The target is the ribosome-associated heat shock protein Hsp15 from Alphaproteobacteria.

Target sequence: MAAAEAEPPDRLRLDLWIWRARLAKTRGLAQELIAGGKVRVNRDKVRTSGRRVGPGDVVTITGPRGVRVLKIQTCPERRGSAAATAGVYEDLTPPPRDPEDPGSLDR

Starting minibinder: SNLSPAEQRRGRRRMRAIRREMADLQRQMARVMGKMAAIQAGPEAHSRRGQAALRALSRELDGLVDQIEDLNGEKNRIEAALQ

Structure prediction before any mutation:
């Protein structure tokens, strides 16, 4: 059964994923975020930069610009351009917006 | 989708409510982070009192993130049901 091949060739160290996804400017900064307790993977606060992550994992990052909840879509092989981050993760953090129009018929 | 029209409307209403609650949680997190930043920039940054306050705020932030992750899980289940 191919389940044994589910050992994930597309899994990546957490610090590398954060850096390659352009969520930190340097790998060292990504490592600092992790060591500082600013990163969770699937609700587990992770302080080990070598934690392996892959598609489907949910990474939560508390950074200087706020808290983001991100679902991993891919593990890139390199740090690409800002445009190349499209498709690397799905941002699950809702926009900071007031409640929907009170006149919504779907209530 | 295998849901009735009424169930679909209920799901969409719940989705909008989840978005509102998540936005509120983000505002609460921003306030907690602002308090932490103020302590880190102030004279108590390295004192026992300041460090204790930072730990308490960190625990508060963890609870808010737990709530965001709980709502996200519910959102995903609703989205799957609406497919």
């Amino acid at each position: 059964m191919a389940a044994a091949e589910a050992e994930p060739p597309d899994r990546l160290r957490l610090d590398l994923w954060i850096w390659r996804a352009r969520l930190a400017k340097t790998r060292g900064l990504a490592q600092e975020l992790i060591a500082g307790g600013k990163v969770r993977v699937n609700r587990d606060k992770v302080r080990t930069s070598g934690r392996r992550v892959g598609p489907g994992d949910v990474v939560t990052i508390t950074g200087p610009r706020g808290v983001r909840v991100l679902k991993i879509q891919t593990c890139p092989e390199r740090r690409g351009s800002a445009a190349a981050t499209a498709g690397v993760y799905e941002d699950l953090t809702p926009p900071p917006r007031d409640p929907e129009d009170p006149g919504s018929l779907d209530r | 989708s295998n849901l009735s029209p009424a169930e679909q409307r209920r799901g969409r209403r719940r989705m909008r409510a989840i978005r509102r609650e998540m936005a509120d949680l983000q505002r609460q997190m921003a306030r907690v982070m602002g308090k932490m930043a103020a302590i880190q920039a102030g004279p108590e940054a390295h004192s026992r009192r300041g460090q204790a306050a930072l730990r308490a705020l960190s625990r508060e932030l963890d609870g808010l993130v737990d709530q965001i992750e709980d709502l996200n899980g519910e959102k995903n289940r609703i989205e799957a049901a609406l497919q």

Nothing here is measured in a lab: both the structures and the effects come from computational prediction.

Relative to the starting design, replacing binder Arg13 to Tyr and Asp66 to Glu seems to disfavor predicted complex formation. The mutant cannot be placed reliably on the target. Arg13 has no lasting contact to lose, whereas Asp66 forms a salt bridge with target Arg40. Glu keeps the charge but may reach too far, although the tyrosine could also be responsible. The starting design remains the incumbent, the best so far.

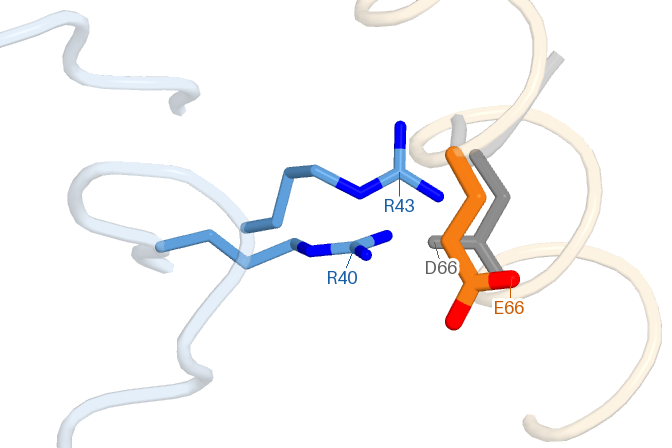
Asp66 to Glu, overlaid on the earlier pose, with the old side chain gray, the new one orange, and target Arg40 and Arg43 blue. Here and below, any dashes link polar atoms that lie close in one sampled model; the text counts only contacts that most of the models share.

If the binder takes on Arg12 to Asn and Ala23 to Glu, its predicted engagement will likely be preserved. Position 12 makes no steady contact either way. The pose shifts, and Glu23 grazes target Pro95 and Arg97 where Ala23 grazes Pro94. Both positions look peripheral, and the incumbent stays.

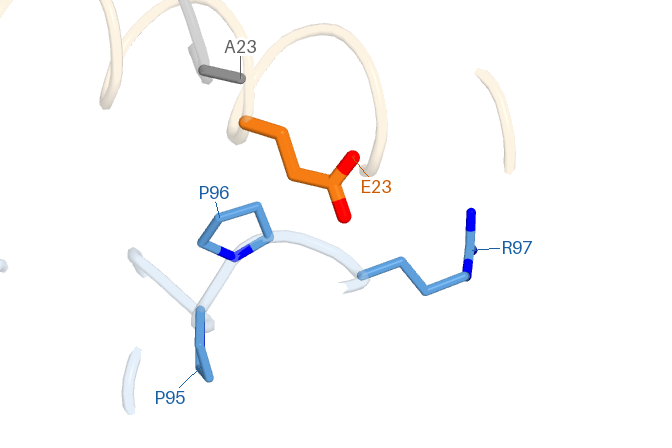
Ala23 to Glu beside target Pro95, Pro96 and Arg97.

If Arg19 to Trp and Ser58 to Glu are engineered into this binder, the target is expected to find it a looser partner. Neither original residue holds a steady contact and the mutant has no trustworthy pose, so the contacts do not explain the loss. Neither replacement is kept.

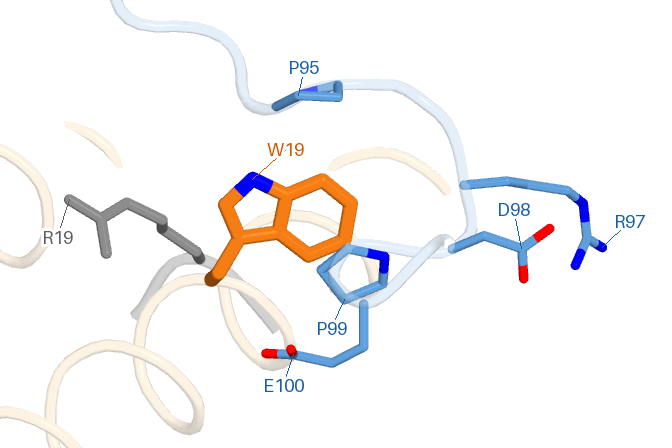
Arg19 to Trp near target Pro95, Arg97, Asp98 and Glu100.

Asn72 to Phe with Asn76 to Met: a probable improvement in predicted binding. Binder Asn72 rests on target Leu92; in a shifted pose, Phe72 covers both Val69 and Leu92. An aromatic ring plausibly suits this hydrophobic patch better than a polar amide. Met76 has no steady contact here, but the two effects cannot be separated. Both enter the incumbent.

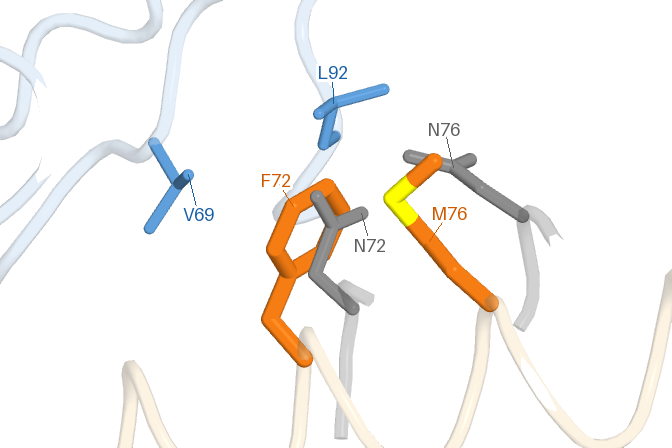
Asn72 to Phe and Asn76 to Met with target Val69 and Leu92.

Relative to the incumbent, the set Met22 to Pro, Leu61 to Phe, Val65 to Leu and Glu69 to Ser seems to strongly disfavor predicted complex formation. No reliable pose emerges. In the incumbent, Leu61 lies against target Thr62, Val65 against target Arg40, and Glu69 bonds with target Arg40, Arg43 and Thr60. Disturbing this cluster may hurt, as may a proline inside the first helix. The set is dropped.

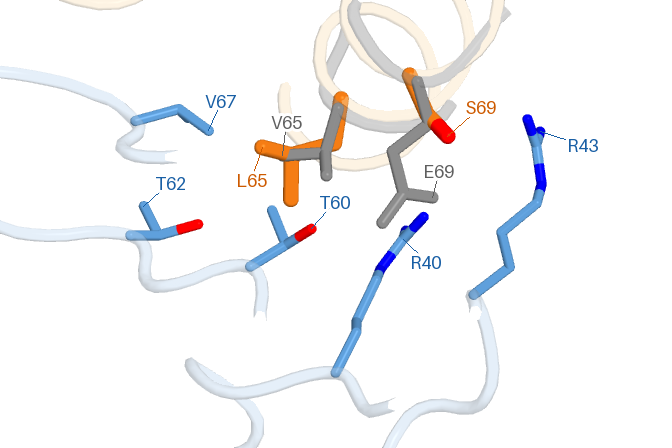
Glu69 to Ser and Val65 to Leu, overlaid on the earlier pose, with target Arg40, Arg43 and Thr60.

If the binder takes on Gln26 to Met, Met33 to Gln, Leu61 to Asp and Asp62 to His, its modelled engagement will likely be severely impaired. Its placement becomes uncertain. The replacements remove the amide that hydrogen bonds to the target Val67 backbone and the acid that pairs with target Arg40 and Lys45. They also put polar groups where Met33 and Leu61 meet target Pro64 and Thr62. Any of these could matter, and none is kept.

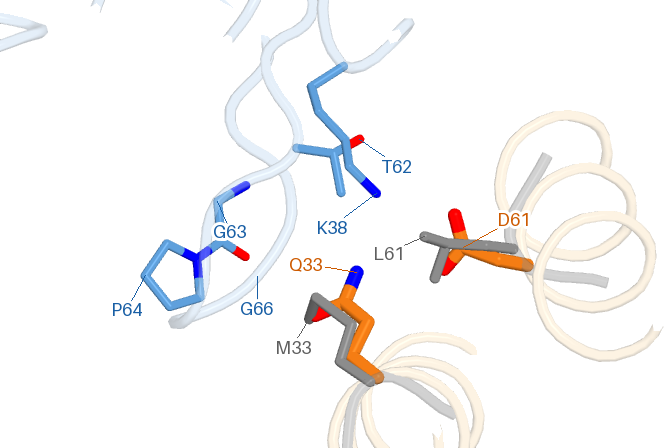
Met33 to Gln and Leu61 to Asp, overlaid on the earlier pose, with target Lys38, Thr62 and Pro64.

If Leu61 to Met, Asp70 to Gly and Phe72 to Arg are built in, the target is predicted to find the binder a much looser partner. There is no dependable pose to inspect. Gly70 cannot keep the salt bridge to target Arg43 and may weaken the second helix, while Arg72 brings charge to the position facing hydrophobic target Val69 and Leu92. The incumbent stands.

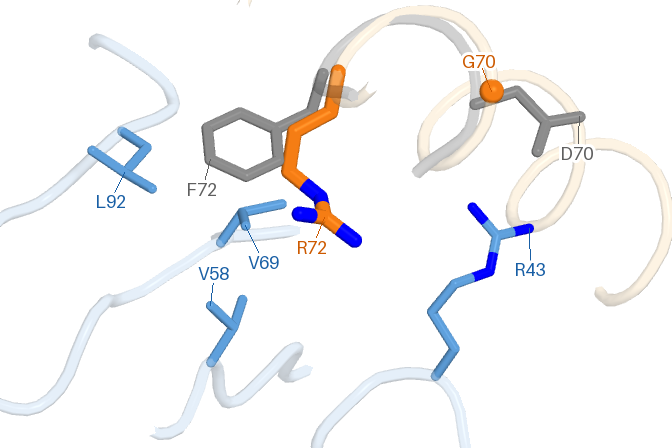
Phe72 to Arg and Asp70 to Gly, overlaid on the earlier pose, with target Arg43, Val69 and Leu92.

Met29 to Glu with Asp66 to Gln: probably a large impairment in predicted binding. The mutant finds no convincing pose and is discarded. Binder Met29 sits against target Val67, where a carboxylate would presumably be costly to bury, and neutral Gln66 cannot reproduce the salt bridge to target Arg40.

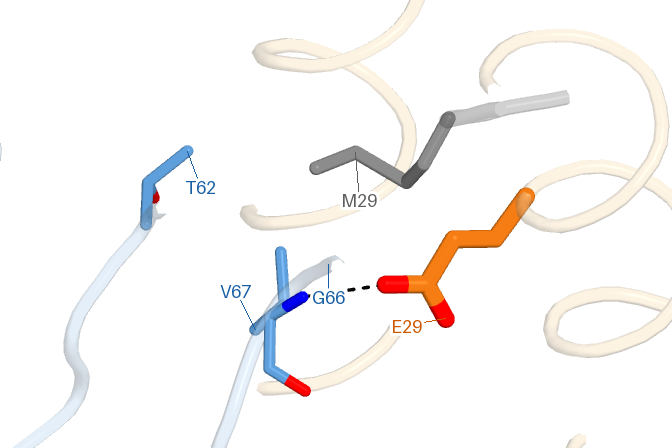
Met29 to Glu with target Thr62, Gly66 and Val67.

Relative to the incumbent, Met22 to Leu plus Phe72 to Glu seems to heavily disfavor the modelled complex. The pose is again unresolved. Met22 has no steady contact and its replacement is conservative, so suspicion falls on swapping the ring over target Val69 and Leu92 for a charge. Neither replacement goes forward.

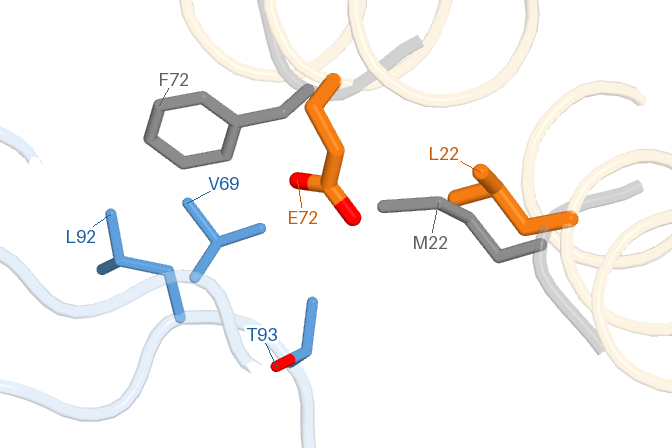
Phe72 to Glu and Met22 to Leu, overlaid on the earlier pose, with target Val69, Leu92 and Thr93.

If the binder takes on Met29 to Ala and Ser58 to Gln, its predicted engagement will likely be greatly enhanced. Ala29 only brushes target Val67, and Gln58 only brushes target Lys45. Elsewhere, binder Val65 now reaches Val67, while binder Asp62 loses its salt bridge to target Arg40. Trimming position 29 may let the second helix settle closer, though Gln58 could contribute. This mutant becomes the incumbent.

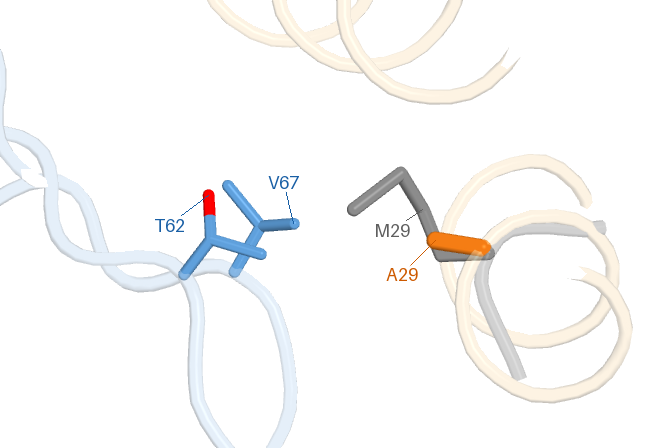
Met29 to Ala with target Thr62 and Val67.

If Gln26 to Asn, Ala30 to Trp and Val65 to Ile are engineered in, the target is expected to find the binder a tighter partner. Asn26 retains the hydrogen bond to the target Val67 backbone and adds contact with target Pro96. Trp30 makes a new hydrogen bond to the target Pro64 backbone, and Ile65 offers more nonpolar surface to target Arg40 and Val67. The pose shifts, bringing binder Arg19, Met22 and Ala23 onto target Pro94 and taking Leu61 off target Thr62. Credit cannot be divided, and all three are carried forward.

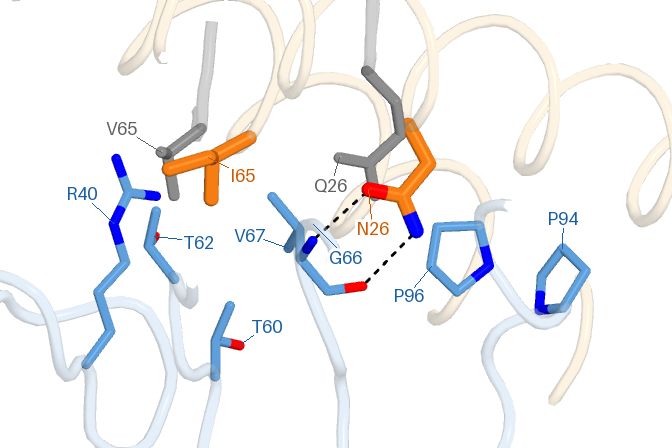
Gln26 to Asn and Val65 to Ile with target Arg40, Val67, Pro94 and Pro96.

Ile68 to Phe with Glu69 to Leu: probably a severe impairment in computed binding. Phe68 still meets target Val67. Leu69 stays against target Arg43 but loses the salt bridge to target Arg40 and the hydrogen bond to target Thr60. The pose moves, and binder Arg19 and Ala23 leave target Pro94. Crowding by the ring, lost polar bonds or both may be responsible. The incumbent stays.

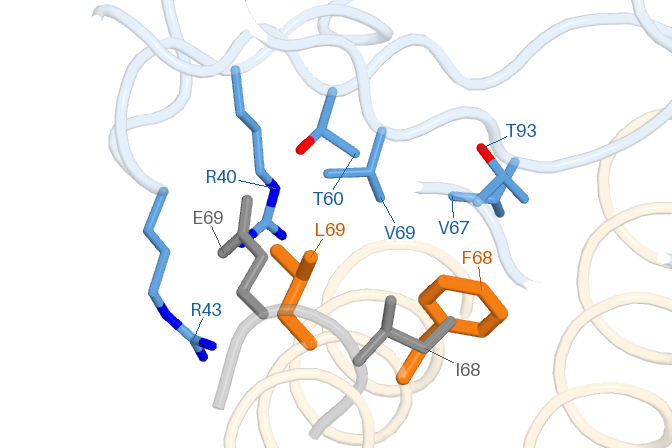
Glu69 to Leu and Ile68 to Phe with target Arg40, Arg43, Thr60 and Val67.

Relative to the incumbent, combining Trp30 to Gln, Glu44 to Asp, Lys75 to His and Glu79 to Lys seems to favor predicted complex formation. Glu79 sits near the like charge of target Glu90, and Lys79 turns that apparent repulsion into a salt bridge. His75 settles on target Leu92, which Lys75 only skims. Gln30 trades the bond to target Pro64 for packing against target Arg65 and Gly66, while loop residue 44 stays out of contact. Binder Arg19 and Met22 move from target Pro94 to Leu92, and Phe72 gains target Lys71. The charge reversal is an appealing explanation but is not isolated. All four join the incumbent.

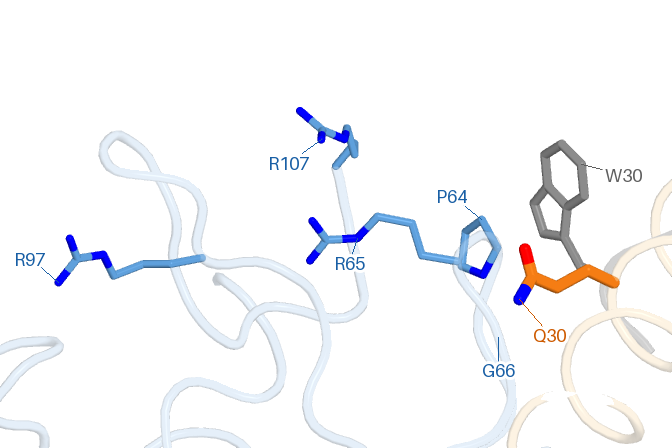
Trp30 to Gln with target Pro64, Arg65 and Gly66.

If the binder takes on Ala23 to Gln and Glu69 to Phe, its modelled engagement will likely be preserved. Phe69 gives up the polar bonds to target Arg40, Arg43 and Thr60 but lies against target Asn42, Arg43 and Val58. Binder Gln23 and Met22 pick up target Thr93. New packing may offset the lost bonds, so the acid at 69 appears replaceable. The incumbent is retained.

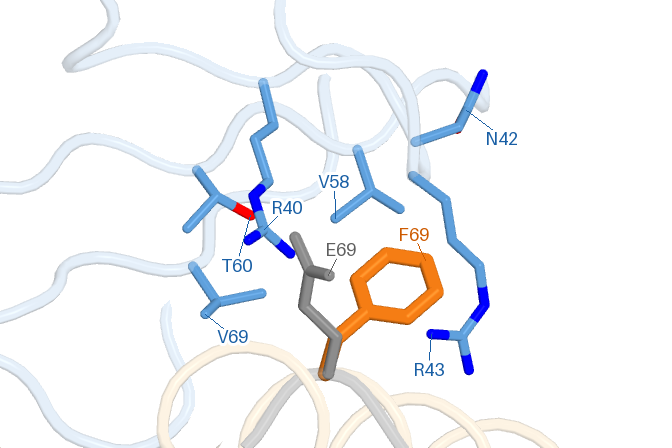
Glu69 to Phe with target Arg40, Asn42, Arg43, Val58 and Thr60.

If Met22 to Phe, Ile65 to Thr, Asp66 to Leu and Phe72 to His are introduced, the target is predicted to find the binder a far looser partner. In a shifted pose, His72 keeps target Val69 and Leu92 but loses Val58 and Lys71. Thr65 exchanges packing on target Arg40 and Val67 for a hydrogen bond to target Thr62, Leu66 forfeits the Arg40 salt bridge, and Phe22 moves from target Leu92 to Thr93 and Pro94. Several anchors seem to weaken together, and the mutant is dropped.

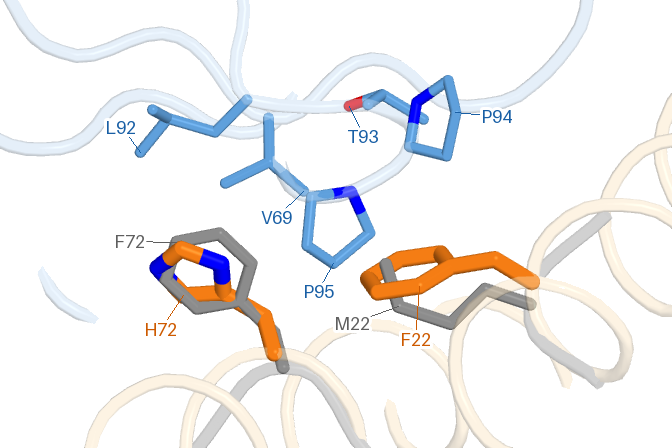
Phe72 to His and Met22 to Phe, with the old binder overlaid on the new pose, near target Val69, Leu92, Thr93 and Pro94.

Ala23 to Gly, Asn26 to Met and Gln58 to Ala: a probable wash for predicted binding. Met26 loses the hydrogen bond to the target Val67 backbone but leans on Val67 and target Thr93, which may compensate. Binder positions 23 and 58 have little contact to lose. The incumbent is unchanged.

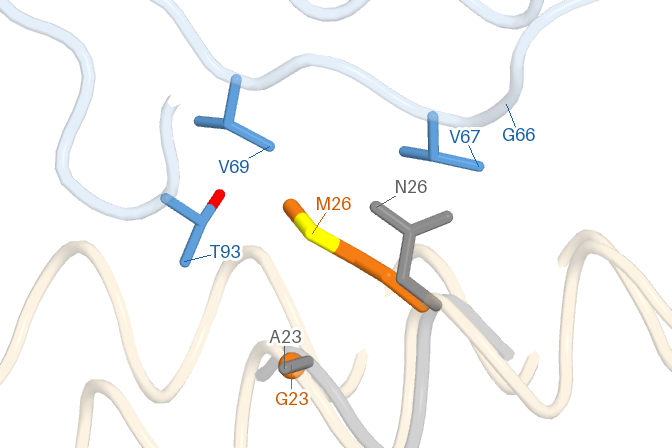
Asn26 to Met and Ala23 to Gly with target Gly66, Val67 and Thr93.

Relative to the incumbent, Ile65 to Asn plus Met76 to Gln seems to sharply disfavor the predicted complex. Asn65 remains against target Arg40 and Val67 and even hydrogen bonds to target Thr62. Met76, by now packed against target Glu90 and Leu92, gives way to a Gln that scarcely reaches target Lys71 and Leu92. Binder Arg19 and Met22 also leave Leu92, and binder Asp62 loses the Arg40 salt bridge it has regained in the incumbent. The new hydrogen bond apparently cannot repay the lost hydrophobic surface. Both replacements are rejected.

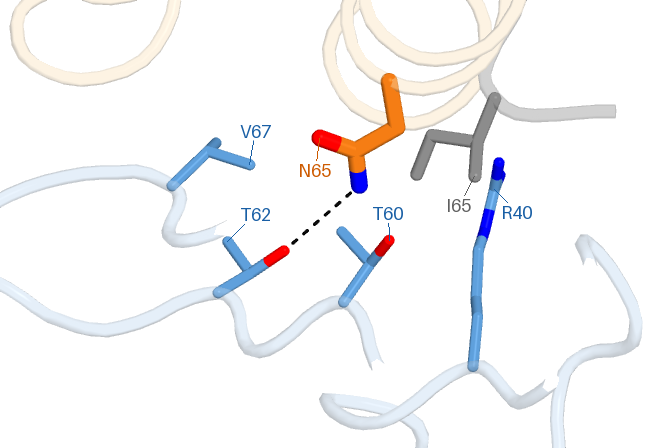
Ile65 to Asn with target Arg40, Thr60, Thr62 and Val67.

If the binder takes on Ile65 to Lys, Asp70 to Glu and Met76 to Val, its predicted engagement will likely be impaired. Lys65 keeps the packing and bonds to target Thr62, but places a positive charge beside target Arg40. Glu70 loses the salt bridge to target Arg43 despite keeping its charge, and the shorter Val76 hardly reaches target Leu92. Each is a plausible cost, and the incumbent stays.

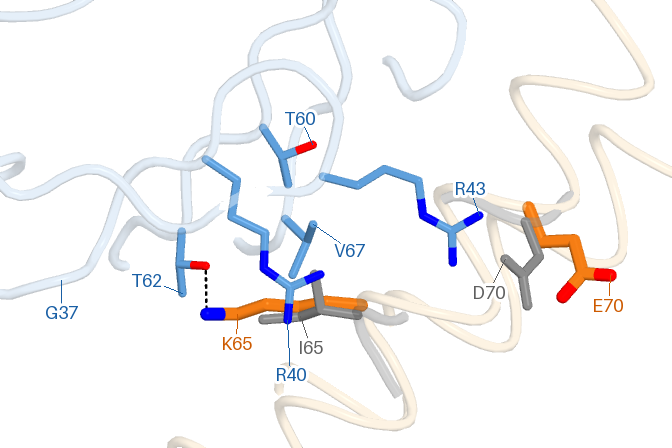
Ile65 to Lys and Asp70 to Glu with target Arg40, Arg43, Thr62 and Val67.

The best design overall, predicted to bind far better than the start, carries Gln26 to Asn, Met29 to Ala, Ala30 to Gln, Glu44 to Asp, Ser58 to Gln, Val65 to Ile, Asn72 to Phe, Lys75 to His, Asn76 to Met and Glu79 to Lys.

Final sequence: SNLSPAEQRRGRRRMRAIRREMADLNRQAQRVMGKMAAIQAGPDAHSRRGQAALRALQRELDGLIDQIEDLFGEHMRIKAALQ

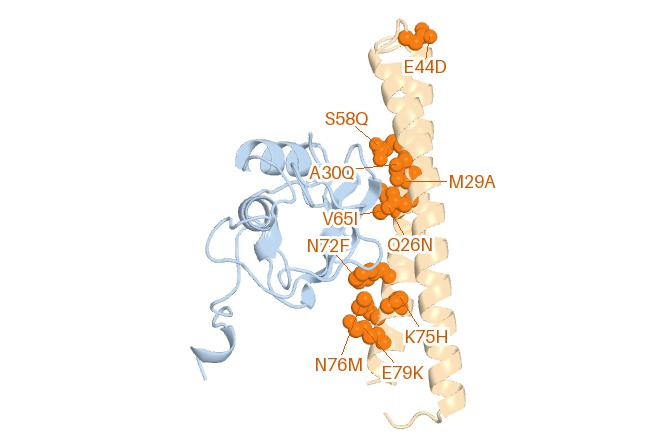
The whole final complex, with the target pale blue, the binder pale orange, and side chains that differ from the start as orange spheres.

The predictions favor a binder whose second helix matches both a basic and a hydrophobic patch on Hsp15, although every preference is inferred from grouped replacements. Asp62, Asp66, Glu69 and Asp70 face target Arg40, Arg43 and Lys45, with Phe apparently tolerated at 69. Ile65 and Ile68 cover target Val67, while Phe72 spans target Val58, Val69, Lys71 and Leu92. His75 and Met76 add to the cover on Leu92, and Lys79 supplies a positive partner for target Glu90. On the first helix, the predictions favor a small residue at 29 and accept either Asn or Met at 26, with Gln30 and Met33 lying around target Gly66.

They disfavor mutants with charge or a smaller polar ring at binder position 72, polar or positive residues at 65, Gln or Val at 76, an acid at 29, added bulk at 68, or proline within a helix. They also favor leaving the interface aspartates alone: every mutant that replaces one fares worse, even when Glu preserves the charge.